Tuning a nanobody against a HIT domain protein

The target is a HIT (histidine triad) domain-containing protein from an unclassified Frankia, and the sequence shown may be just one domain of it.

Target sequence: MRRYAGSVAFTPLNPATRGHTLVVPNRHHEGIWDVDRSTWQGLMGVVHLVAGKLRQELRPDGINIIQSTGEAATQTMFHLHVHLVPRYAGDAMGPIWPTREVHRASP

Starting nanobody sequence: QVQLVESGGGLVQPGGSLRLSCAASGFTFSSVAMSWVRQAPGEGFEWVSSILPLGVVFDGDSAKGRFTTSRDDAKNTLYLQMSNLQPEDTGVYYCATLDFSTPSGGFGSWGQGTQVTVSS

Predicted starting complex, target first:
């Protein structure tokens, strides 16, 4: 875990993948609707920096950067936070988009 | 086994103060974000405050200006210093581990709670 200018980075209690990192601004905001532009810009700068460190240290196959606001977007903790989720082939997280079912053509 | 044990609740008059403690064991306390959550009789849970690793504190509206959240990582203990208590602060106060991961997360382990009653 580490302090950055205006934010803190740490590992969630139950990481989705190896290297899953949270970045949280130092002041309370519930989500994207409540944060001022300057704080958001600083937060994204830290996210970008941390993503670079994760790439160098862990060599993941990809990364998801996820911010969710509101229950419909599955927000369960009402503190503005950004997930950096390193991705690996076959990891436990699975796809983040719905998988379209492929239906057989009608006979 | 994760264990969280709250203490320090009681009966106070309006305007009074209490200090709640939460003794933690079974995990690396210093690496885990923690929260205080309360439940008034017949109501849902209300988030009071959270404290991240490295001591960054977020206060909910009810705590702002009146409650101070702190942690002592050497003693594995979370604190809530409450001042200027009012009858609407009456309820059971829980400490919980904070899990930002999946939508089924939010709060991980919970304590049994400590009762705070504010009345004339």
């Amino acid at each position: 875990m580490r302090r950055y200018a205006g934010s803190v980075a740490f590992t969630p209690l139950n990481p989705a993948t190896r290297g899953h990192t949270l970045v949280v601004p130092n002041r309370h905001h519930e989500g994207i609707w409540d944060v001022d532009r300057s704080t958001w810009q600083g937060l994204m700068g830290v996210v970008h920096l941390v993503a670079g460190k994760l790439r160098q240290e862990l060599r993941p196959d990809g990364i998801n950067i996820i911010q969710s606001t509101g229950e419909a977007a599955t927000q369960t903790m009402f503190h503005l936070h950004v997930h950096l989720v390193p991705r690996y082939a076959g990891d436990a997280m699975g796809p983040i988009w719905p998988t379209r079912e492929v239906h057989r053509a009608s006979p | 086994q994760v264990q969280l044990v709250e203490s320090g609740g009681g009966l106070v008059q309006p305007g009074g103060s209490l200090r709640l403690s939460c003794a933690a064991s079974g995990f690396t306390f210093s690496s885990v974000a923690m929260s205080w959550v309360r439940q008034a009789p017949g109501e849902g849970f209300e988030w009071v405050s959270s404290i991240l690793p490295l001591g960054v504190v977020f206060d909910g509206d009810s705590a702002k200006g009146r409650f101070t959240t702190s942690r002592d990582d050497a003693k594995n203990t979370l604190y809530l210093q409450m001042s200027n208590l009012q009858p609407e602060d009456t309820g059971v106060y829980y400490c919980a581990t904070l899990d930002f991961s999946t939508p089924s997360g939010g709060f991980g382990s919970w304590g049994q709670g400590t009762q705070v009653t504010v009345s004339s």

The site on the target combines strand residues, including F10, L22 and V24, with loop residues, including L13, N14, H28, M77 and H79. Numbering runs sequentially along each chain, not by an antibody scheme. All structures and binding changes here are computed, not measured. Each mutant is made from and compared with the best design so far, called the reference, which at first is the starting nanobody.

1. Binder F58, in CDR2, lies against the target's V24, P25, N26, R27, H28 and H79. Does F58E make the nanobody a better predicted binder? Prediction: No, a worse one. No reliable pose emerges for the mutant. A charged glutamate is probably a poor substitute for a ring that covers so broad a patch.

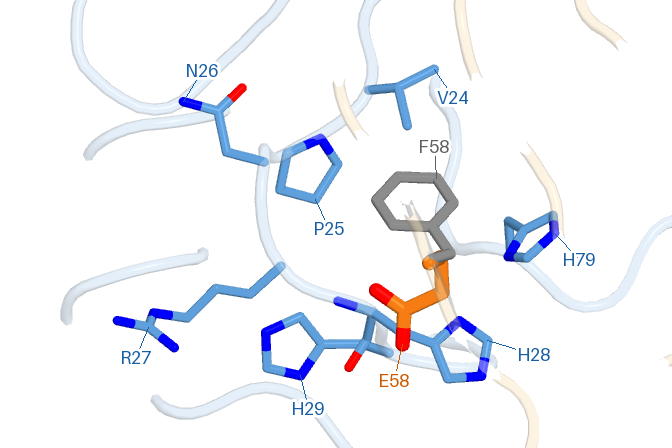
F58E laid onto the reference pose near target V24 to H29 and H79, with the old side chain gray, the new one orange and target residues blue. The close-ups each come from a single predicted structure, whose polar contacts are dashed; the description keeps to bonds found in a majority of the models.

2. Binder S50, in CDR2, touches target H79 and hydrogen-bonds to it. How should S50Y rank against the reference in predicted binding? Prediction: Below the reference. The mutant cannot be placed with confidence. Tyrosine keeps a hydroxyl, but its bulky ring likely carries that group too far out to preserve the bond.

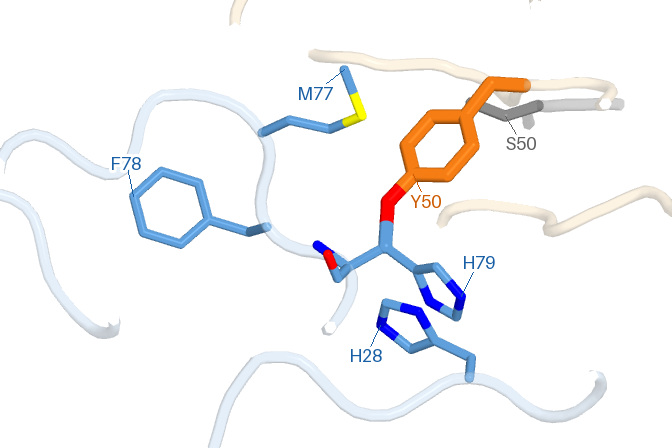
S50Y with target H28, M77, F78 and H79.

3. Binder P53, in CDR2, rests on target M1 and F10. Is P53A expected to bring stronger binding? Prediction: No, binding weakens. The new contacts are uncertain. Proline may supply both a nonpolar surface and a backbone constraint that alanine cannot match.

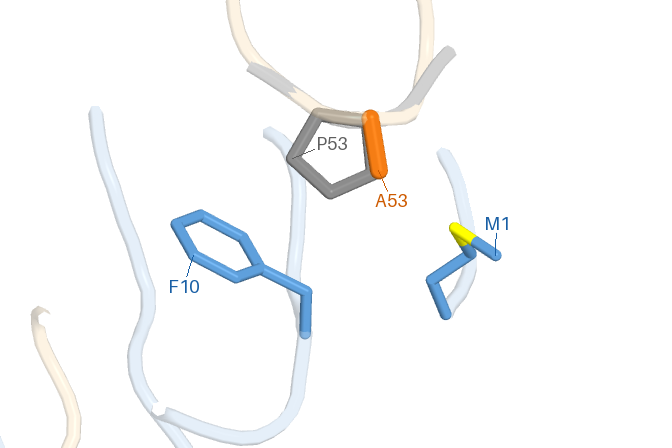
P53A laid onto the reference pose, beside target M1 and F10.

4. Binder L98, in CDR3, contacts target M77. Does L98N make a better binder in the model? Prediction: No, it is about the same, and the reference stays. Asparagine still meets M77, which suggests that this contact tolerates a polar side chain.

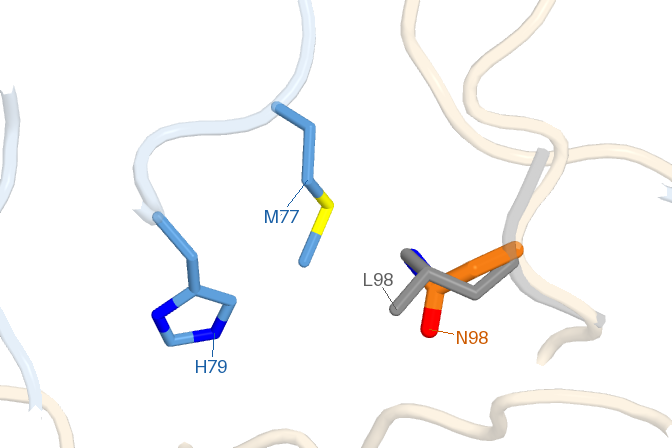
L98N with target M77 and H79.

5. Binder G105, in CDR3, only grazes target T76. Where should G105Y rank in modelled binding? Prediction: Level with the reference, so glycine stays. The tyrosine settles against target T74 and T76, but the added contact brings no evident gain.

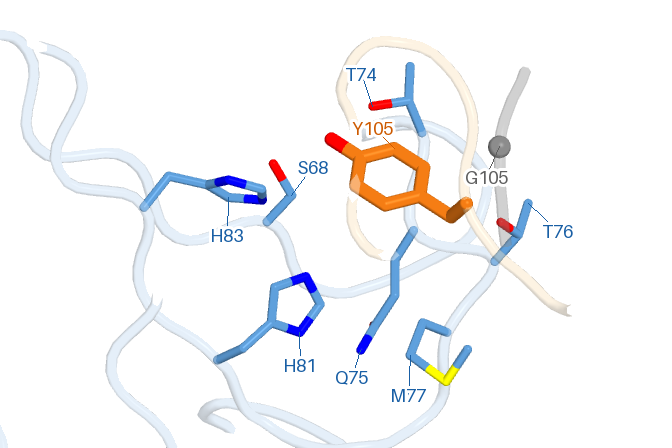
G105Y with target residues including T74, Q75, T76 and M77.

6. Binder F58 covers the target's V24 to H28 stretch and H79. Does F58T strengthen predicted binding? Prediction: No, it weakens it. The model finds no dependable arrangement. Threonine is uncharged, but probably too short to span the surface that phenylalanine covers.

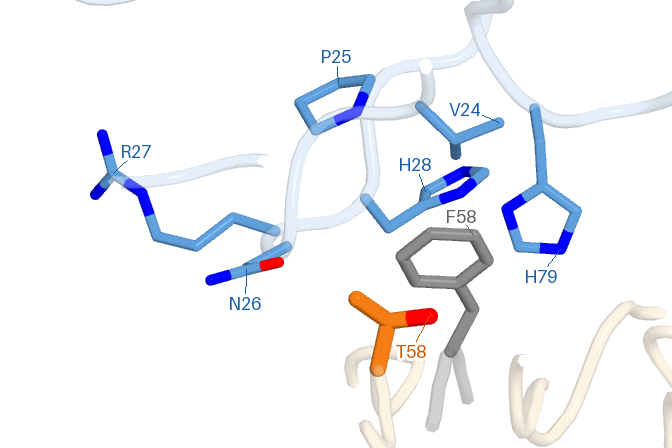
F58T with target V24 to H28 and H79.

7. Binder F100, in CDR3, sits among target F10, L22, M77 and H81. Does F100L give a better predicted binder? Prediction: No, a worse one. Its placement on the target is uncertain. Leucine is also hydrophobic, so the size or flat face of the ring seems to matter among these aromatic and nonpolar neighbours.

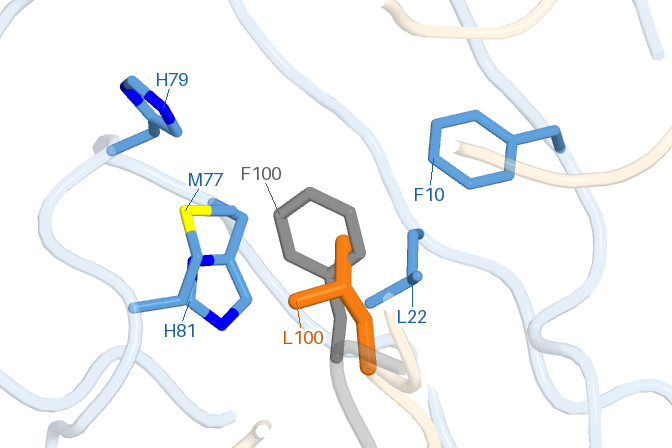
F100L with target F10, L22, M77, H79 and H81.

8. Binder L54, in CDR2, lies along target M1, R2 and R3, and its backbone hydrogen-bonds to R3. How should L54A rank in computed binding? Prediction: Below the reference. No trustworthy pose results. Alanine could make the same backbone bond, so the likelier loss is leucine's packing against the target's first residues.

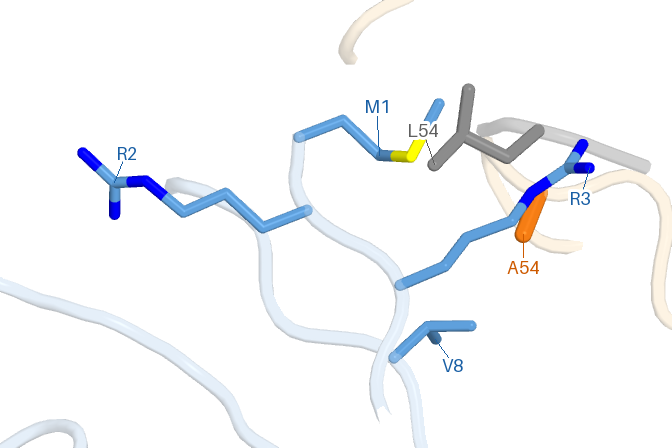
L54A with target M1, R2, R3 and V8.

9. Binder D99, in CDR3, touches target L13 and hydrogen-bonds to N14. Is stronger binding expected from D99E? Prediction: No; binding roughly matches the reference, which stays. Glutamate keeps the L13 contact but not the N14 bond, and binder S101 loses its bond to the N14 backbone. A new hydrogen bond from the backbone of binder G106 to target T76 may compensate.

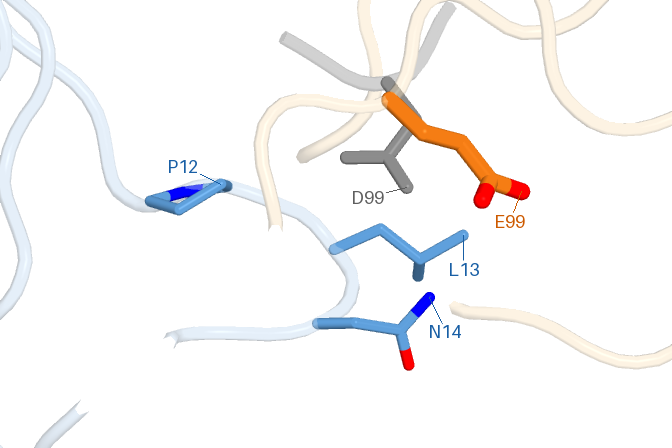
D99E with target P12, L13 and N14.

10. Binder F58 touches polar target residues, such as N26 and H28, as well as nonpolar V24 and P25. Does F58N make a better modelled binder? Prediction: No, a worse one. The pose is unresolved. Together with glutamate and threonine, asparagine suggests that smaller polar groups cannot replace the ring's packing.

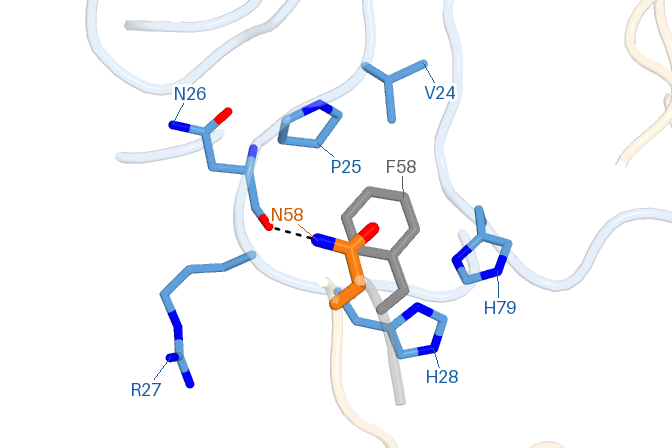
F58N with target V24 to H28 and H79.

11. Binder L52, in CDR2, presses against target F10 and V24. Where should L52Q fall in predicted binding? Prediction: Below the reference. Its contacts cannot be read reliably. Glutamine's amide would likely give up water without finding hydrogen-bond partners on these nonpolar side chains.

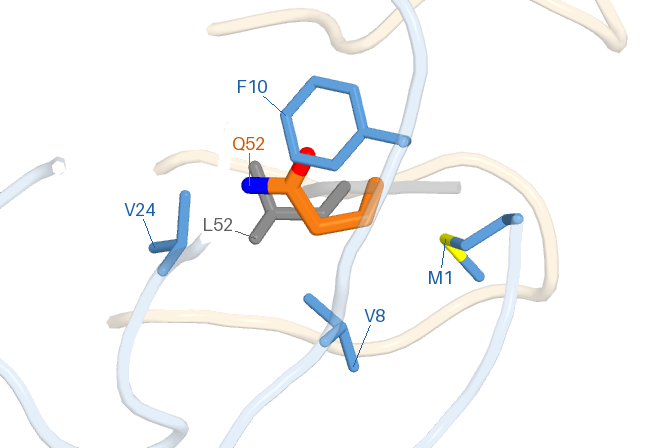
L52Q with target M1, V8, F10 and V24.

12. Binder L98 leans on target M77. Does L98I bring stronger computed binding? Prediction: Yes, far stronger, and this mutant becomes the reference. Isoleucine also contacts M77, so that contact alone does not explain the gain. Branching nearer the backbone might improve the fit or steady CDR3.

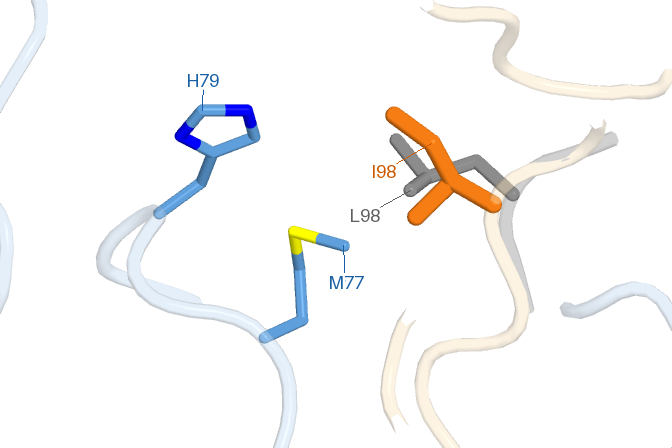
L98I with target M77 and H79.

13. In the new reference, binder F58 meets target V24, R27, H28 and H79. Does F58W make a better predicted binder? Prediction: No, a far worse one. Tryptophan hydrogen-bonds to the backbone of target P25 and N26 and keeps the old contacts except R27. Elsewhere, binder S50 and V56 lose their packing with target H79 and V8, respectively, while CDR3 gains contacts with target P12 and I66, and a backbone bond to target H83 passes from binder F100 to T102. The larger ring may shift the interface at a cost the new bonds cannot repay.

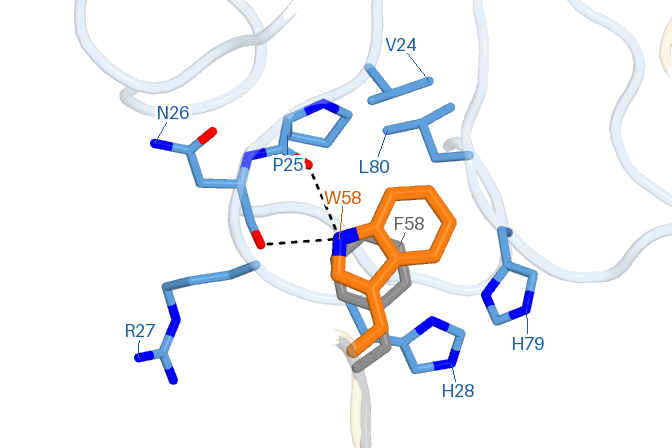
F58W with target V24 to H28, H79 and L80.

14. Binder T102, in CDR3, just brushes target T76. How should T102P rank in modelled binding? Prediction: Above the reference, which now carries both L98I and T102P. Proline only skims target T74 and H83. Binder F100 gains contact with target H79, while binder S101 loses contact with target P12. The benefit may come from shaping the loop more than from proline's own contacts.

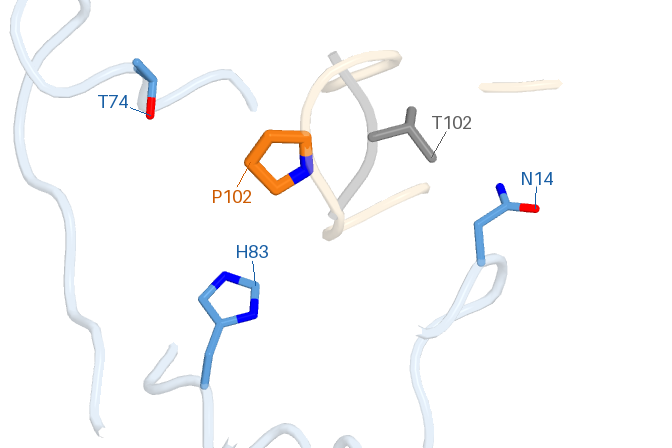
T102P with target N14, T74 and H83.

15. Binder L52 now nestles against target V8, F10 and V24. Is L52Y expected to strengthen binding? Prediction: No, binding weakens greatly. No convincing complex emerges. Tyrosine is probably too large for the space that leucine fills.

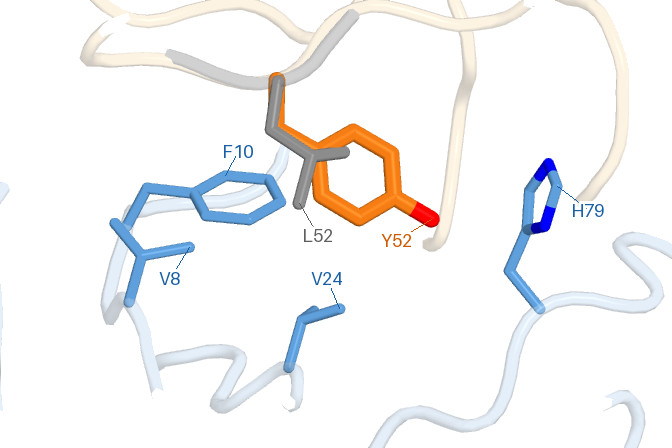
L52Y with target V8, F10, V24 and H79.

16. Binder T97, in CDR3, makes only slight contact with target L13. Does T97H give a better computed binder? Prediction: No, a worse one. Histidine lies more fully against L13, so the contacts do not explain the decline.

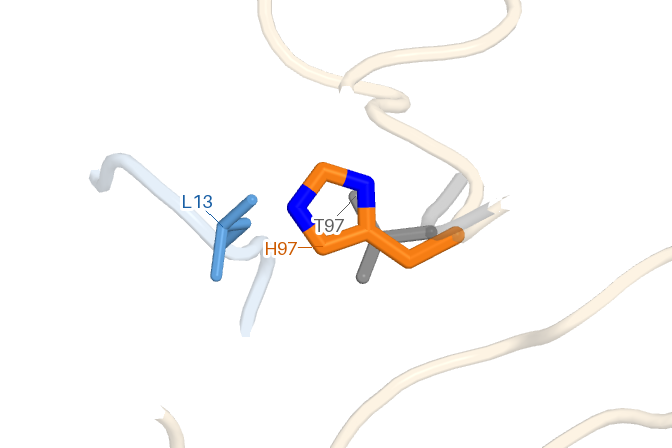
T97H with target L13.

17. Binder L52 bridges the target's strand residues V8, F10 and V24. Where should L52I rank in predicted binding? Prediction: Below the reference. Isoleucine retains only F10. Given the glutamine and tyrosine results, this position seems to need leucine's shape as well as its nonpolar character.

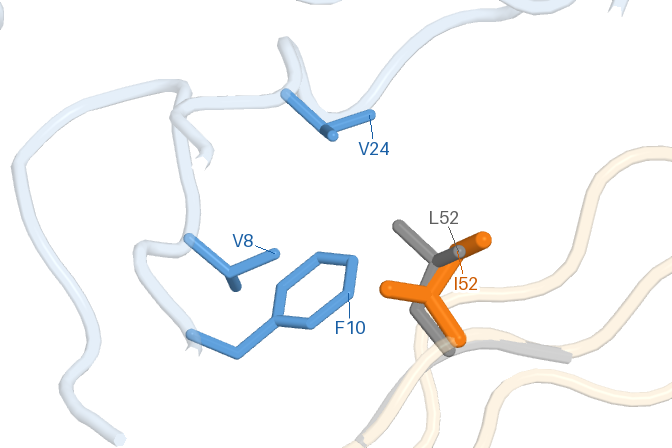
L52I with target V8, F10 and V24.

The best design overall carries L98I and T102P. It is predicted to bind far better than the starting nanobody, and its interface is modelled with confidence.

Final sequence: QVQLVESGGGLVQPGGSLRLSCAASGFTFSSVAMSWVRQAPGEGFEWVSSILPLGVVFDGDSAKGRFTTSRDDAKNTLYLQMSNLQPEDTGVYYCATIDFSPPSGGFGSWGQGTQVTVSS

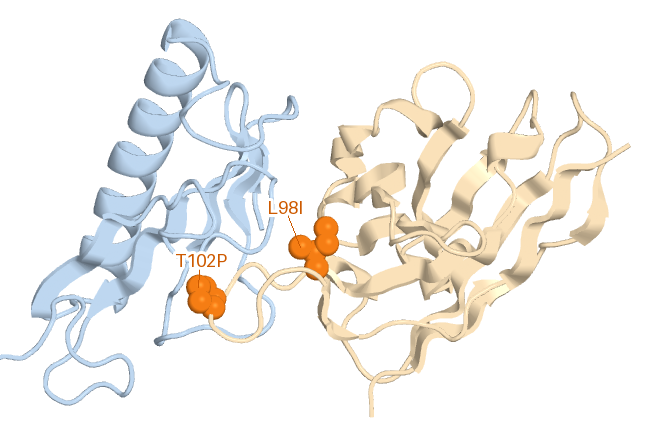
The whole final complex, with the target pale blue, the binder pale orange and the side chains changed by L98I and T102P as orange spheres.

For this target, the predictions favor closely fitted nonpolar side chains in CDR2 and CDR3. In CDR2, that means leucine at 52 against target V8, F10 and V24, proline at 53 and leucine at 54 near the start of the target chain, and phenylalanine at 58 against target V24, H28 and H79. A small serine at 50 hydrogen-bonds to target H79, which the binder's untested framework residue W47 also contacts.

In CDR3, they favor phenylalanine at 100 among target F10, L22, M77, H79 and H81, isoleucine at 98 against target M77, and proline at 102, perhaps for loop shape. Binder D99 and S101 hydrogen-bond to target N14, although glutamate is tolerated at 99.

The predictions disfavor smaller side chains at binder positions 53, 54, 58 and 100, polar replacements at 52 and 58, and bulkier ones at 50, 52, 58 and 97. Extra contacts alone do not ensure better predicted binding, and even a conservative mutation depends on its setting: leucine to isoleucine helps greatly at 98 but hurts at 52.